The starting design was an antibody Fv that lay against a largely helical surface of an AbrB/MazE/SpoVT family DNA-binding domain-containing protein from Eubacteriales.

Target sequence: MTAIIRRMDPLGRVVIPKSIREQLGWQEGTPIEVIGSDDGIYLREQQTLTLSERVRRLQKEAVQEGASVEVIYQMNQLLDVLEDC

Starting design: VH: QVQLQQSGAEVKKPGESLKISCEASGYISTRLSIGWVRQMPGKGLEWMGIIIPEYGLARYSPPFQGQVTITADRSITTAYLEWSSLKASDTAMYYCARVTHRIRSREKNPWGQGTLVTVSS VL: DIQMTQSPDSLAVSLGERATINCESSQTLYSPLVGKDALAWYQQKPGQPPKLLISWASIRESGVPDRFSGSGSGTSFTLTISSLQAEDVAVYYCQQRLSILYTFGQGTRLEIK

Folding the sequences together gives this model.
Amino acid sequence: MTAIIRRMDPLGRVVIPKSIREQLGWQEGTPIEVIGSDDGIYLREQQTLTLSERVRRLQKEAVQEGASVEVIYQMNQLLDVLEDC
Amino acid sequence: QVQLQQSGAEVKKPGESLKISCEASGYISTRLSIGWVRQMPGKGLEWMGIIIPEYGLARYSPPFQGQVTITADRSITTAYLEWSSLKASDTAMYYCARVTHRIRSREKNPWGQGTLVTVSS
Amino acid sequence: DIQMTQSPDSLAVSLGERATINCESSQTLYSPLVGKDALAWYQQKPGQPPKLLISWASIRESGVPDRFSGSGSGTSFTLTISSLQAEDVAVYYCQQRLSILYTFGQGTRLEIK
């Protein structure tokens, strides 16, 4: 694979090459996550969580914060209701 | 379908320890929860408690708090009911059952086949 | 915490007649989250595990005959068998499922008169 070189401007902007954008289906307005690492930056299209996935993440946080077993039970009931829809 | 298979019948003496199992198999939701039910000879059904295996969280009905221990093996989806020191009054049928709140469920709420525990000298 | 009381403790009904079993809870079983009452009915025959008949007060489980119906709301619930069959001889239990610490009624033994 041949690397495409772009220069960063004074405002920290870098152009994502058109050929790469077309391959990925990215266009104006596409929400992009910018994820830093030790030796670079990773770009990906923002992932949209379903309502159930968001509630599921909140449940894990609730467990970490010491929520009662009853609260976790009621949250499982909510998840079941959401998935039945 | 989730199926619940319980360990076999047990005959024990007072003071002995015991751990019985309830294994879930088939298609298993990550939100599987298992309850335990006692039925003493000729008596009604008593809810003992529940475990949420994903988090290792158990809750006991008051008469059973401190009397038994409910645990689970998250990787195998097996729940356990354990006594450290059996009494003759622990003689009963023990069922496990799946816990669900589904309104329009195509999944059944299965019960295990039961484990008869007999404690006598 | 939530107490469940059944009535009667035993009942004898002639074949083909209606059987009615009542269940009362010490507090409402209405779930605002679901919009229904968290009340179940079970049938248990000797030597068998309990069989779920009705969930959410009135929703018949798959494979349960149409003669079984559940009704009621809040704190008062009824299981009705519209035309008793010989195979309906069993002990029937109500169960609350509102709180994670489920509780059962004491049971109602149904016999043929």

All structures and effects on binding here were computed, so they are plausible guesses rather than measurements. Binder residues carry H: for the heavy chain or L: for the light, target residues have no prefix, and numbering runs sequentially along each chain.

At the centre, the target's Tyr73 was surrounded by H:Val99, H:His101, L:Ile100 and L:Tyr102. To one side, H:Ile52, H:Tyr55 and H:Leu57 covered a hydrophobic patch formed by Val63, Val69 and Ile72. To the other, H:Arg31 and H:Arg102 met an acidic stretch of Asp80, Glu83 and Asp84. Each mutant was made from the running best, initially this design.

The first mutant changed H:isoleucine 103 to proline in CDR-H3, where the isoleucine had grazed Val81 and Asp84. It was predicted to be the stronger binder and became the running best. The proline only brushed Asp84, while H:Leu57 gained contact with Ile72. Since proline restricts the backbone, it may have helped by steadying the loop.

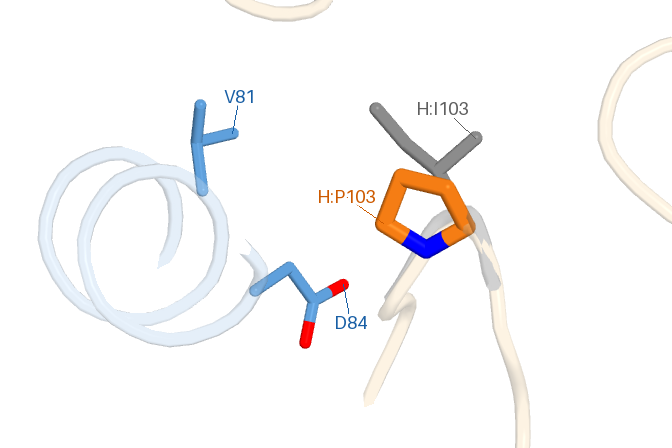
H:isoleucine 103 to proline, with the old side chain gray, the new one orange, and the target's Val81 and Asp84 blue. Here and below, any dashes link polar atoms that lie close in one sampled model; only those that persist from model to model count as bonds in the text.

In CDR-H1, H:arginine 31 to asparagine replaced a residue that lay against Asn76 and Leu79 and formed salt bridges with Asp80 and Glu83. The mutation was predicted to weaken binding. Asparagine reached only Asn76, and H:Thr30 and H:Glu54 let go of Arg56. In this background, apparently nothing made up for the lost interactions.

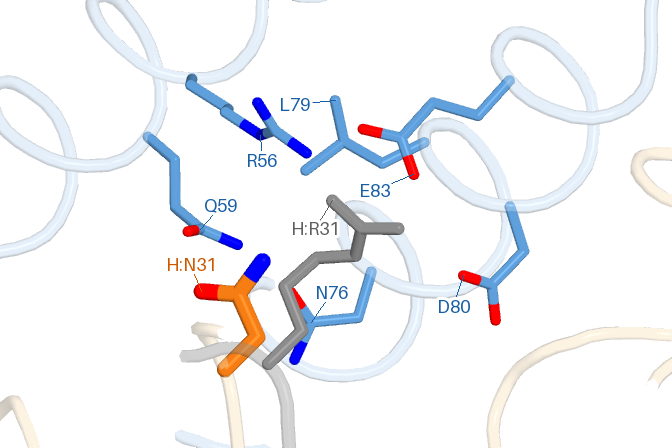
H:arginine 31 to asparagine, with Arg56, Asn76, Leu79, Asp80 and Glu83.

The next mutant paired H:arginine 31 to glutamine, at the same salt-bridging position, with L:isoleucine 100 to phenylalanine in CDR-L3, where isoleucine touched Val69, Glu70 and Tyr73. Carrying both, the binder formed a far weaker predicted interaction than the running best. It could not be placed reliably on the target, so no contacts explained the drop, and neither mutation could be singled out.

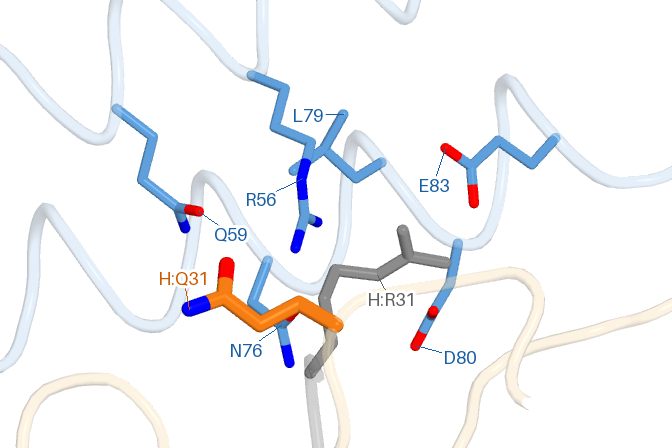
H:arginine 31 to glutamine, with Asn76, Leu79, Asp80 and Glu83.

In CDR-H2, H:glutamate 54 to tryptophan replaced the salt-bridge partner of Arg56. Once it was introduced, the design became a weaker binder in the prediction. The tryptophan found no lasting contact, which suggested that a charge pair had been given up without any packing in return.

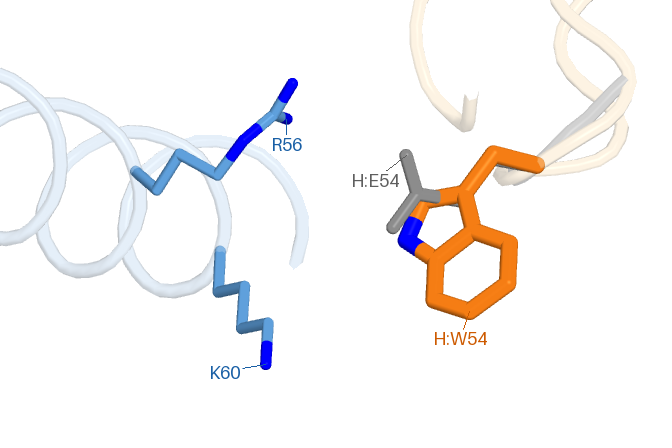
H:glutamate 54 to tryptophan, with Arg56 and Lys60.

H:arginine 104 to isoleucine altered a CDR-H3 residue that hydrogen-bonded to the backbone of Asp84. Relative to the running best, it made the modelled interaction neither stronger nor weaker, and it was not kept. Isoleucine made no consistent contact, so that bond at the rim of the interface probably contributed little.

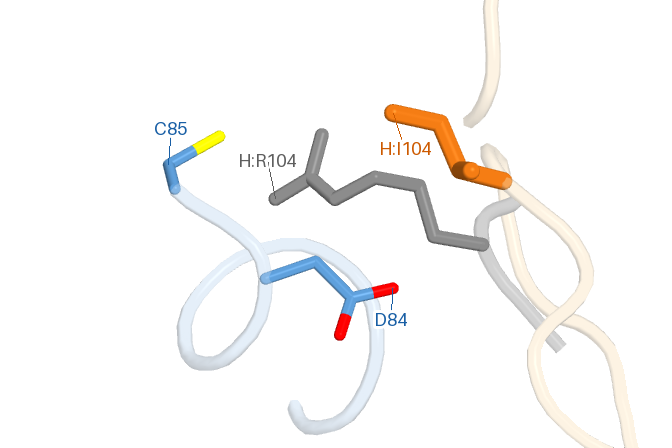
H:arginine 104 to isoleucine, with Asp84 and Cys85.

L:isoleucine 100 to threonine put a smaller, polar residue where isoleucine had rested on Val69, Glu70 and Tyr73. With it in place, the binder was predicted to roughly match the running best, which kept its isoleucine. Threonine lost Val69 but added a hydrogen bond to Glu70, which also gained a salt bridge to H:Arg59 and lost its bond to L:Ser99. These exchanges may have cancelled out.

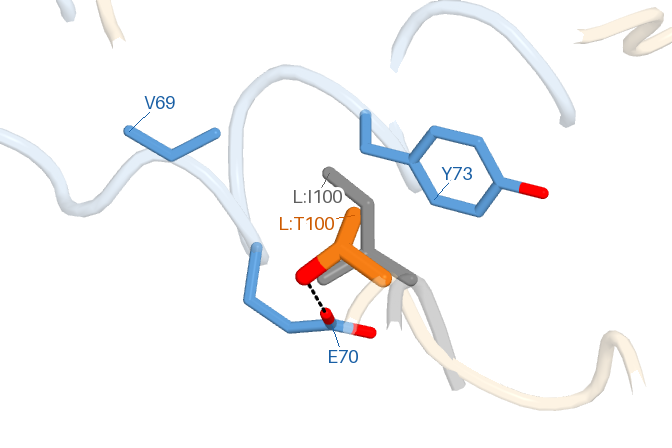
L:isoleucine 100 to threonine, with Val69, Glu70 and Tyr73.

Another mutant was built with H:arginine 31 to histidine, again replacing the partner of Asp80 and Glu83. Toward the target, it was the weaker predicted binder. Histidine touched Leu79 and hydrogen-bonded to Arg56, but it was shorter and mostly neutral, and so probably a poor substitute beside the acidic residues.

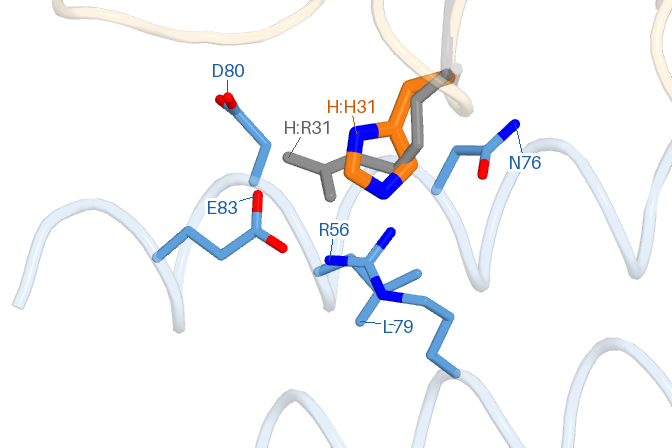
H:arginine 31 to histidine, with Arg56, Leu79, Asp80 and Glu83.

H:arginine 31 to asparagine was then combined with L:serine 99 to glycine. The arginine had bridged to Asp80 and Glu83, and the CDR-L3 serine had hydrogen-bonded to Glu70. The pair was predicted to strengthen binding, and both were carried forward. Asparagine lay on Asn76 and Leu79, and glycine skimmed Tyr73. CDR-L3 lost backbone bonds to Glu70 and Gln74, while H:Arg59 paired with Glu70 and H:His101 bonded to Tyr73 and Gln77. Because the asparagine alone had been unfavorable, glycine made the difference in its presence, perhaps by relaxing CDR-L3 so that the heavy chain could settle.

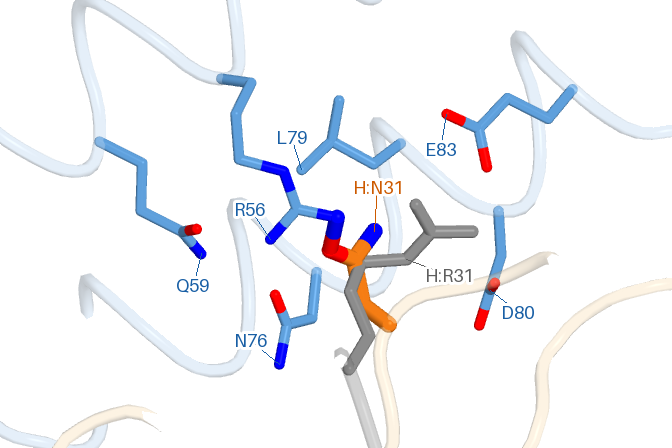
H:arginine 31 to asparagine, with Asn76, Leu79, Asp80 and Glu83.

H:tyrosine 55 to leucine replaced a CDR-H2 ring that hydrogen-bonded to Gln59 and lay across Gln59, Lys60, Val63 and Ile72. Carrying it, the binder formed a far weaker computed interaction than the running best. Leucine touched only Gln59 and Val63, and H:Leu57 came off Val69. The site seemed to need both the reach of the ring and its hydroxyl.

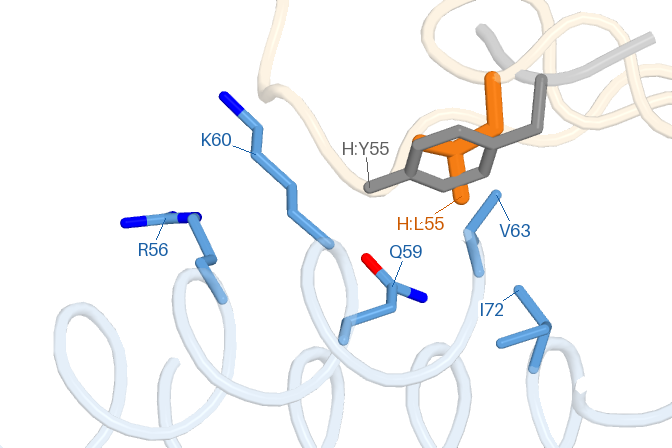
H:tyrosine 55 to leucine, with Gln59, Lys60, Val63 and Ile72.

H:isoleucine 50 to tryptophan came with L:valine 34 to glutamate. The CDR-H2 isoleucine had rested on Tyr73, and the CDR-L1 valine had just reached Val81. Once both were introduced, the design became a much weaker predicted binder. Tryptophan touched Val69 and Tyr73, glutamate stayed marginal, and H:Arg102 traded its salt bridges with Asp80 and Glu83 for one with Asp84. Crowding at the centre or negative charge near the acidic stretch could have been responsible.

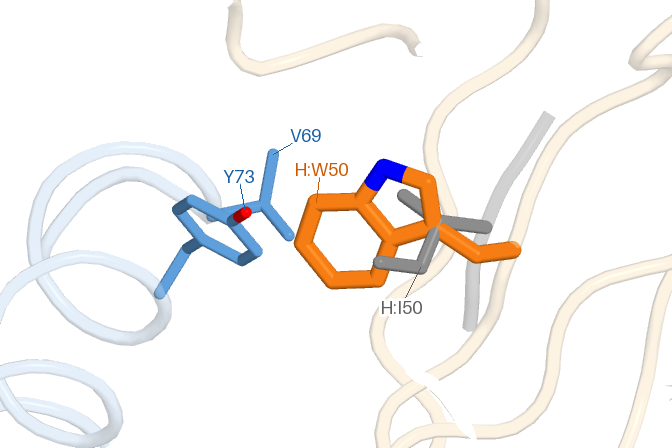
H:isoleucine 50 to tryptophan, with Val69 and Tyr73.

H:serine 33 to valine was paired with L:glutamate 61 to alanine. The CDR-H1 serine had lightly brushed Tyr73 and Asn76, and the CDR-L2 glutamate had no regular target partner. Relative to the running best, the pair made the modelled interaction stronger, and both were kept. Valine settled against Tyr73 and Asn76 as H:Ile50 lost its contact with Tyr73, and alanine stayed off the target. Better filling beside Tyr73 was a plausible cause, although neither mutation was tested alone.

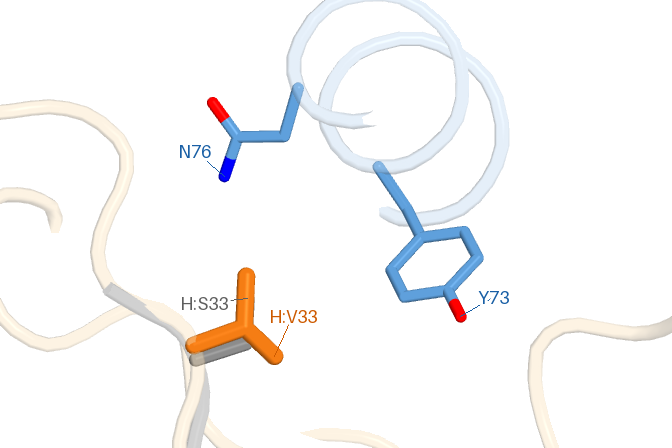
H:serine 33 to valine, with Tyr73 and Asn76.

H:arginine 102 to tryptophan changed a CDR-H3 residue that lay along Asp80 and Asp84 and formed salt bridges with Asp80 and Glu83. With it in place, the binder was predicted to underperform the running best. Tryptophan merely grazed Asp80, and H:His101 and H:Arg104 lost backbone bonds to the target. The positive charge had probably anchored the loop on the acidic stretch.

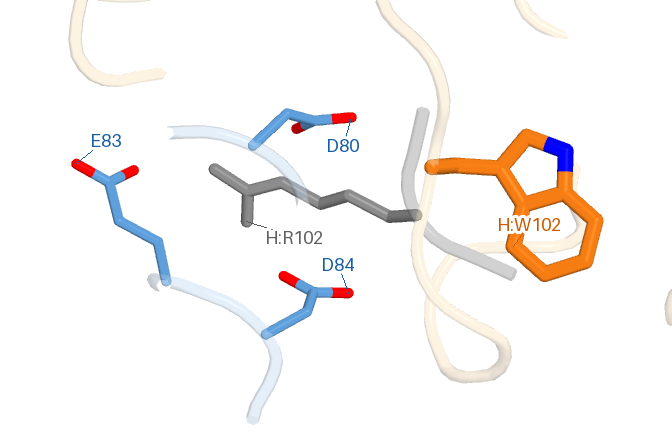
H:arginine 102 to tryptophan, with Asp80, Glu83 and Asp84.

A mutant was built with H:asparagine 31 to histidine and L:tyrosine 102 to proline. The asparagine had sat on Asn76 and Leu79, while the CDR-L3 tyrosine by then only skimmed Tyr73. This was computed to be the weaker binder. Histidine kept the packing and added hydrogen bonds to Asn76 and Asp80, whereas proline had no stable contact. The contacts did not explain the decline, though proline may have distorted its loop.

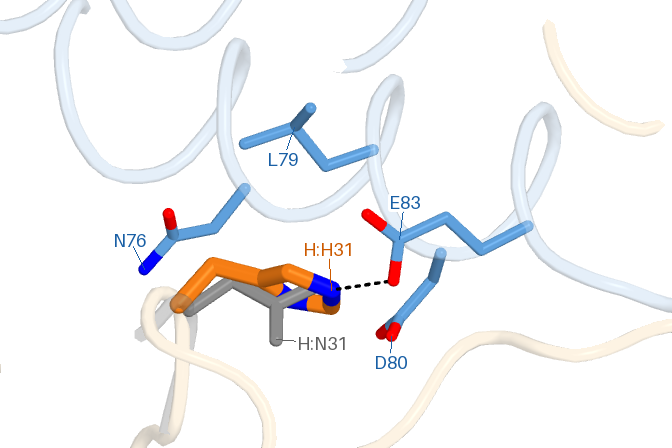
H:asparagine 31 to histidine, with Asn76, Leu79, Asp80 and Glu83.

H:alanine 58 to proline, at a CDR-H2 position on the fringe of Val69, was joined by H:arginine 102 to glycine, at the partner of Asp80 and Glu83. Together they were predicted to weaken binding. Proline remained peripheral, glycine offered only a backbone bond to Asp80, and H:Val33 came away from Tyr73 and Asn76. Lost charge would fit the earlier tryptophan result, but the proline could also have contributed.

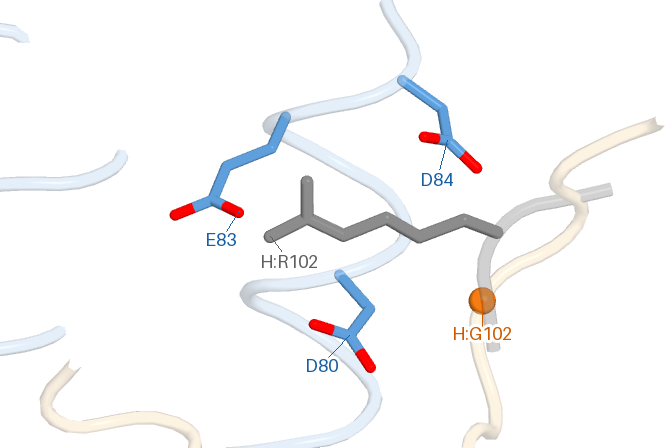
H:arginine 102 to glycine, with Asp80, Glu83 and Asp84.

H:arginine 98 to lysine accompanied L:isoleucine 100 to valine. The CDR-H3 arginine had no persistent target contact, and the isoleucine touched Val69, Glu70 and Tyr73. Carrying both, the binder formed a weaker predicted interaction than the running best. Lysine stayed off the target, and valine lost Val69. Threonine had lost that contact without penalty, so either its extra hydrogen bond had compensated or other effects, such as lysine altering the support of CDR-H3, were probably at work here.

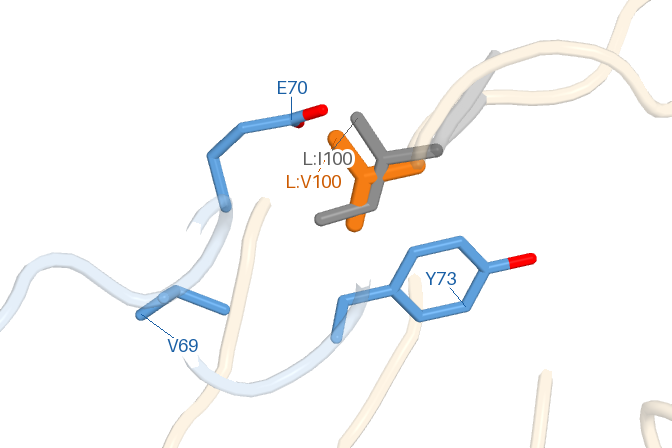
L:isoleucine 100 to valine, with Val69, Glu70 and Tyr73.

H:valine 33 to leucine was combined with H:tyrosine 55 to phenylalanine. The valine had rested on Tyr73 and Asn76, and the tyrosine had bonded to Gln59 while covering Lys60, Val63 and Ile72. Once both were introduced, the design became a weaker binder in the prediction. Both new residues kept their packing partners, but the Gln59 hydrogen bond vanished and H:Val99 left Tyr73. The missing hydroxyl, the bulkier leucine or both may have mattered.

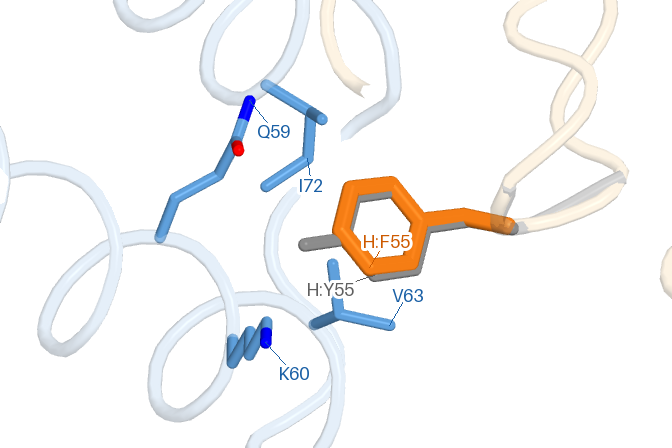
H:tyrosine 55 to phenylalanine, with Gln59, Lys60, Val63 and Ile72.

H:asparagine 31 to arginine and L:glycine 99 to serine put back two starting residues, where asparagine had touched Asn76 and Leu79 and glycine had grazed Tyr73. Relative to the running best, they made the computed interaction far weaker. The salt bridges to Asp80 and Glu83 and the hydrogen bond to Glu70 returned, but H:Val33 lost Tyr73 and Asn76, and H:Ile52 lost Tyr73. The polar contacts may have held the binder in a position that spoiled its central packing.

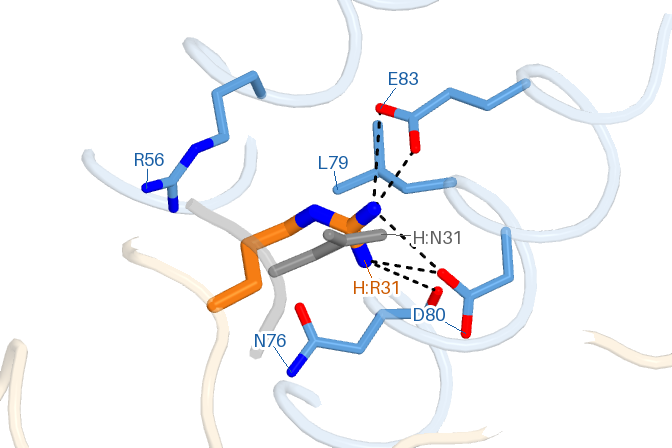
H:asparagine 31 to arginine, with Arg56, Asn76, Leu79, Asp80 and Glu83.

The best design overall therefore carried H:isoleucine 103 to proline, H:arginine 31 to asparagine, L:serine 99 to glycine, H:serine 33 to valine and L:glutamate 61 to alanine. It was predicted to bind far better than the starting design, with moderate confidence in the modelled interface.

Final design: VH: QVQLQQSGAEVKKPGESLKISCEASGYISTNLVIGWVRQMPGKGLEWMGIIIPEYGLARYSPPFQGQVTITADRSITTAYLEWSSLKASDTAMYYCARVTHRPRSREKNPWGQGTLVTVSS VL: DIQMTQSPDSLAVSLGERATINCESSQTLYSPLVGKDALAWYQQKPGQPPKLLISWASIRASGVPDRFSGSGSGTSFTLTISSLQAEDVAVYYCQQRLGILYTFGQGTRLEIK

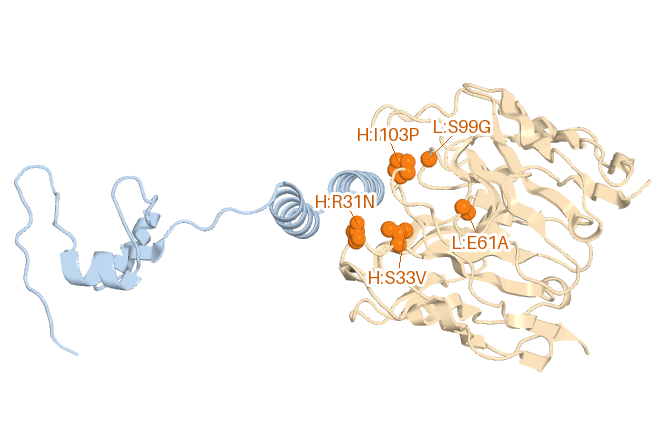
The whole final complex, with the target pale blue, the binder pale orange, and side chains that differ from the start as orange spheres.

Taken together, the predictions favored a binder that enclosed Tyr73 with medium-sized hydrophobic side chains, namely H:Val33, H:Ile52, H:Val99 and L:Ile100, while H:His101 hydrogen-bonded to Tyr73 and Gln77. On one flank they favored H:Tyr55, with its ring over Val63 and Ile72 and its hydroxyl available to Gln59. They also favored complementary charges, with H:Arg102 at Asp80 and Glu83, H:Arg59 at Glu70, and glutamate over tryptophan at H:54, near Arg56. H:Pro103 and L:Gly99 hardly touched the target and probably helped through loop shape, with H:Asn31 favored only alongside that glycine.

The predictions argued against trimming H:Tyr55 or removing the charge of H:Arg102. Less certainly, since these mutations came in pairs, they disfavored bulkier residues around Tyr73, an acidic residue near Val81 and proline at L:102. Extra salt bridges and hydrogen bonds did not guarantee stronger predicted binding, least of all when packing on Tyr73 was lost in exchange.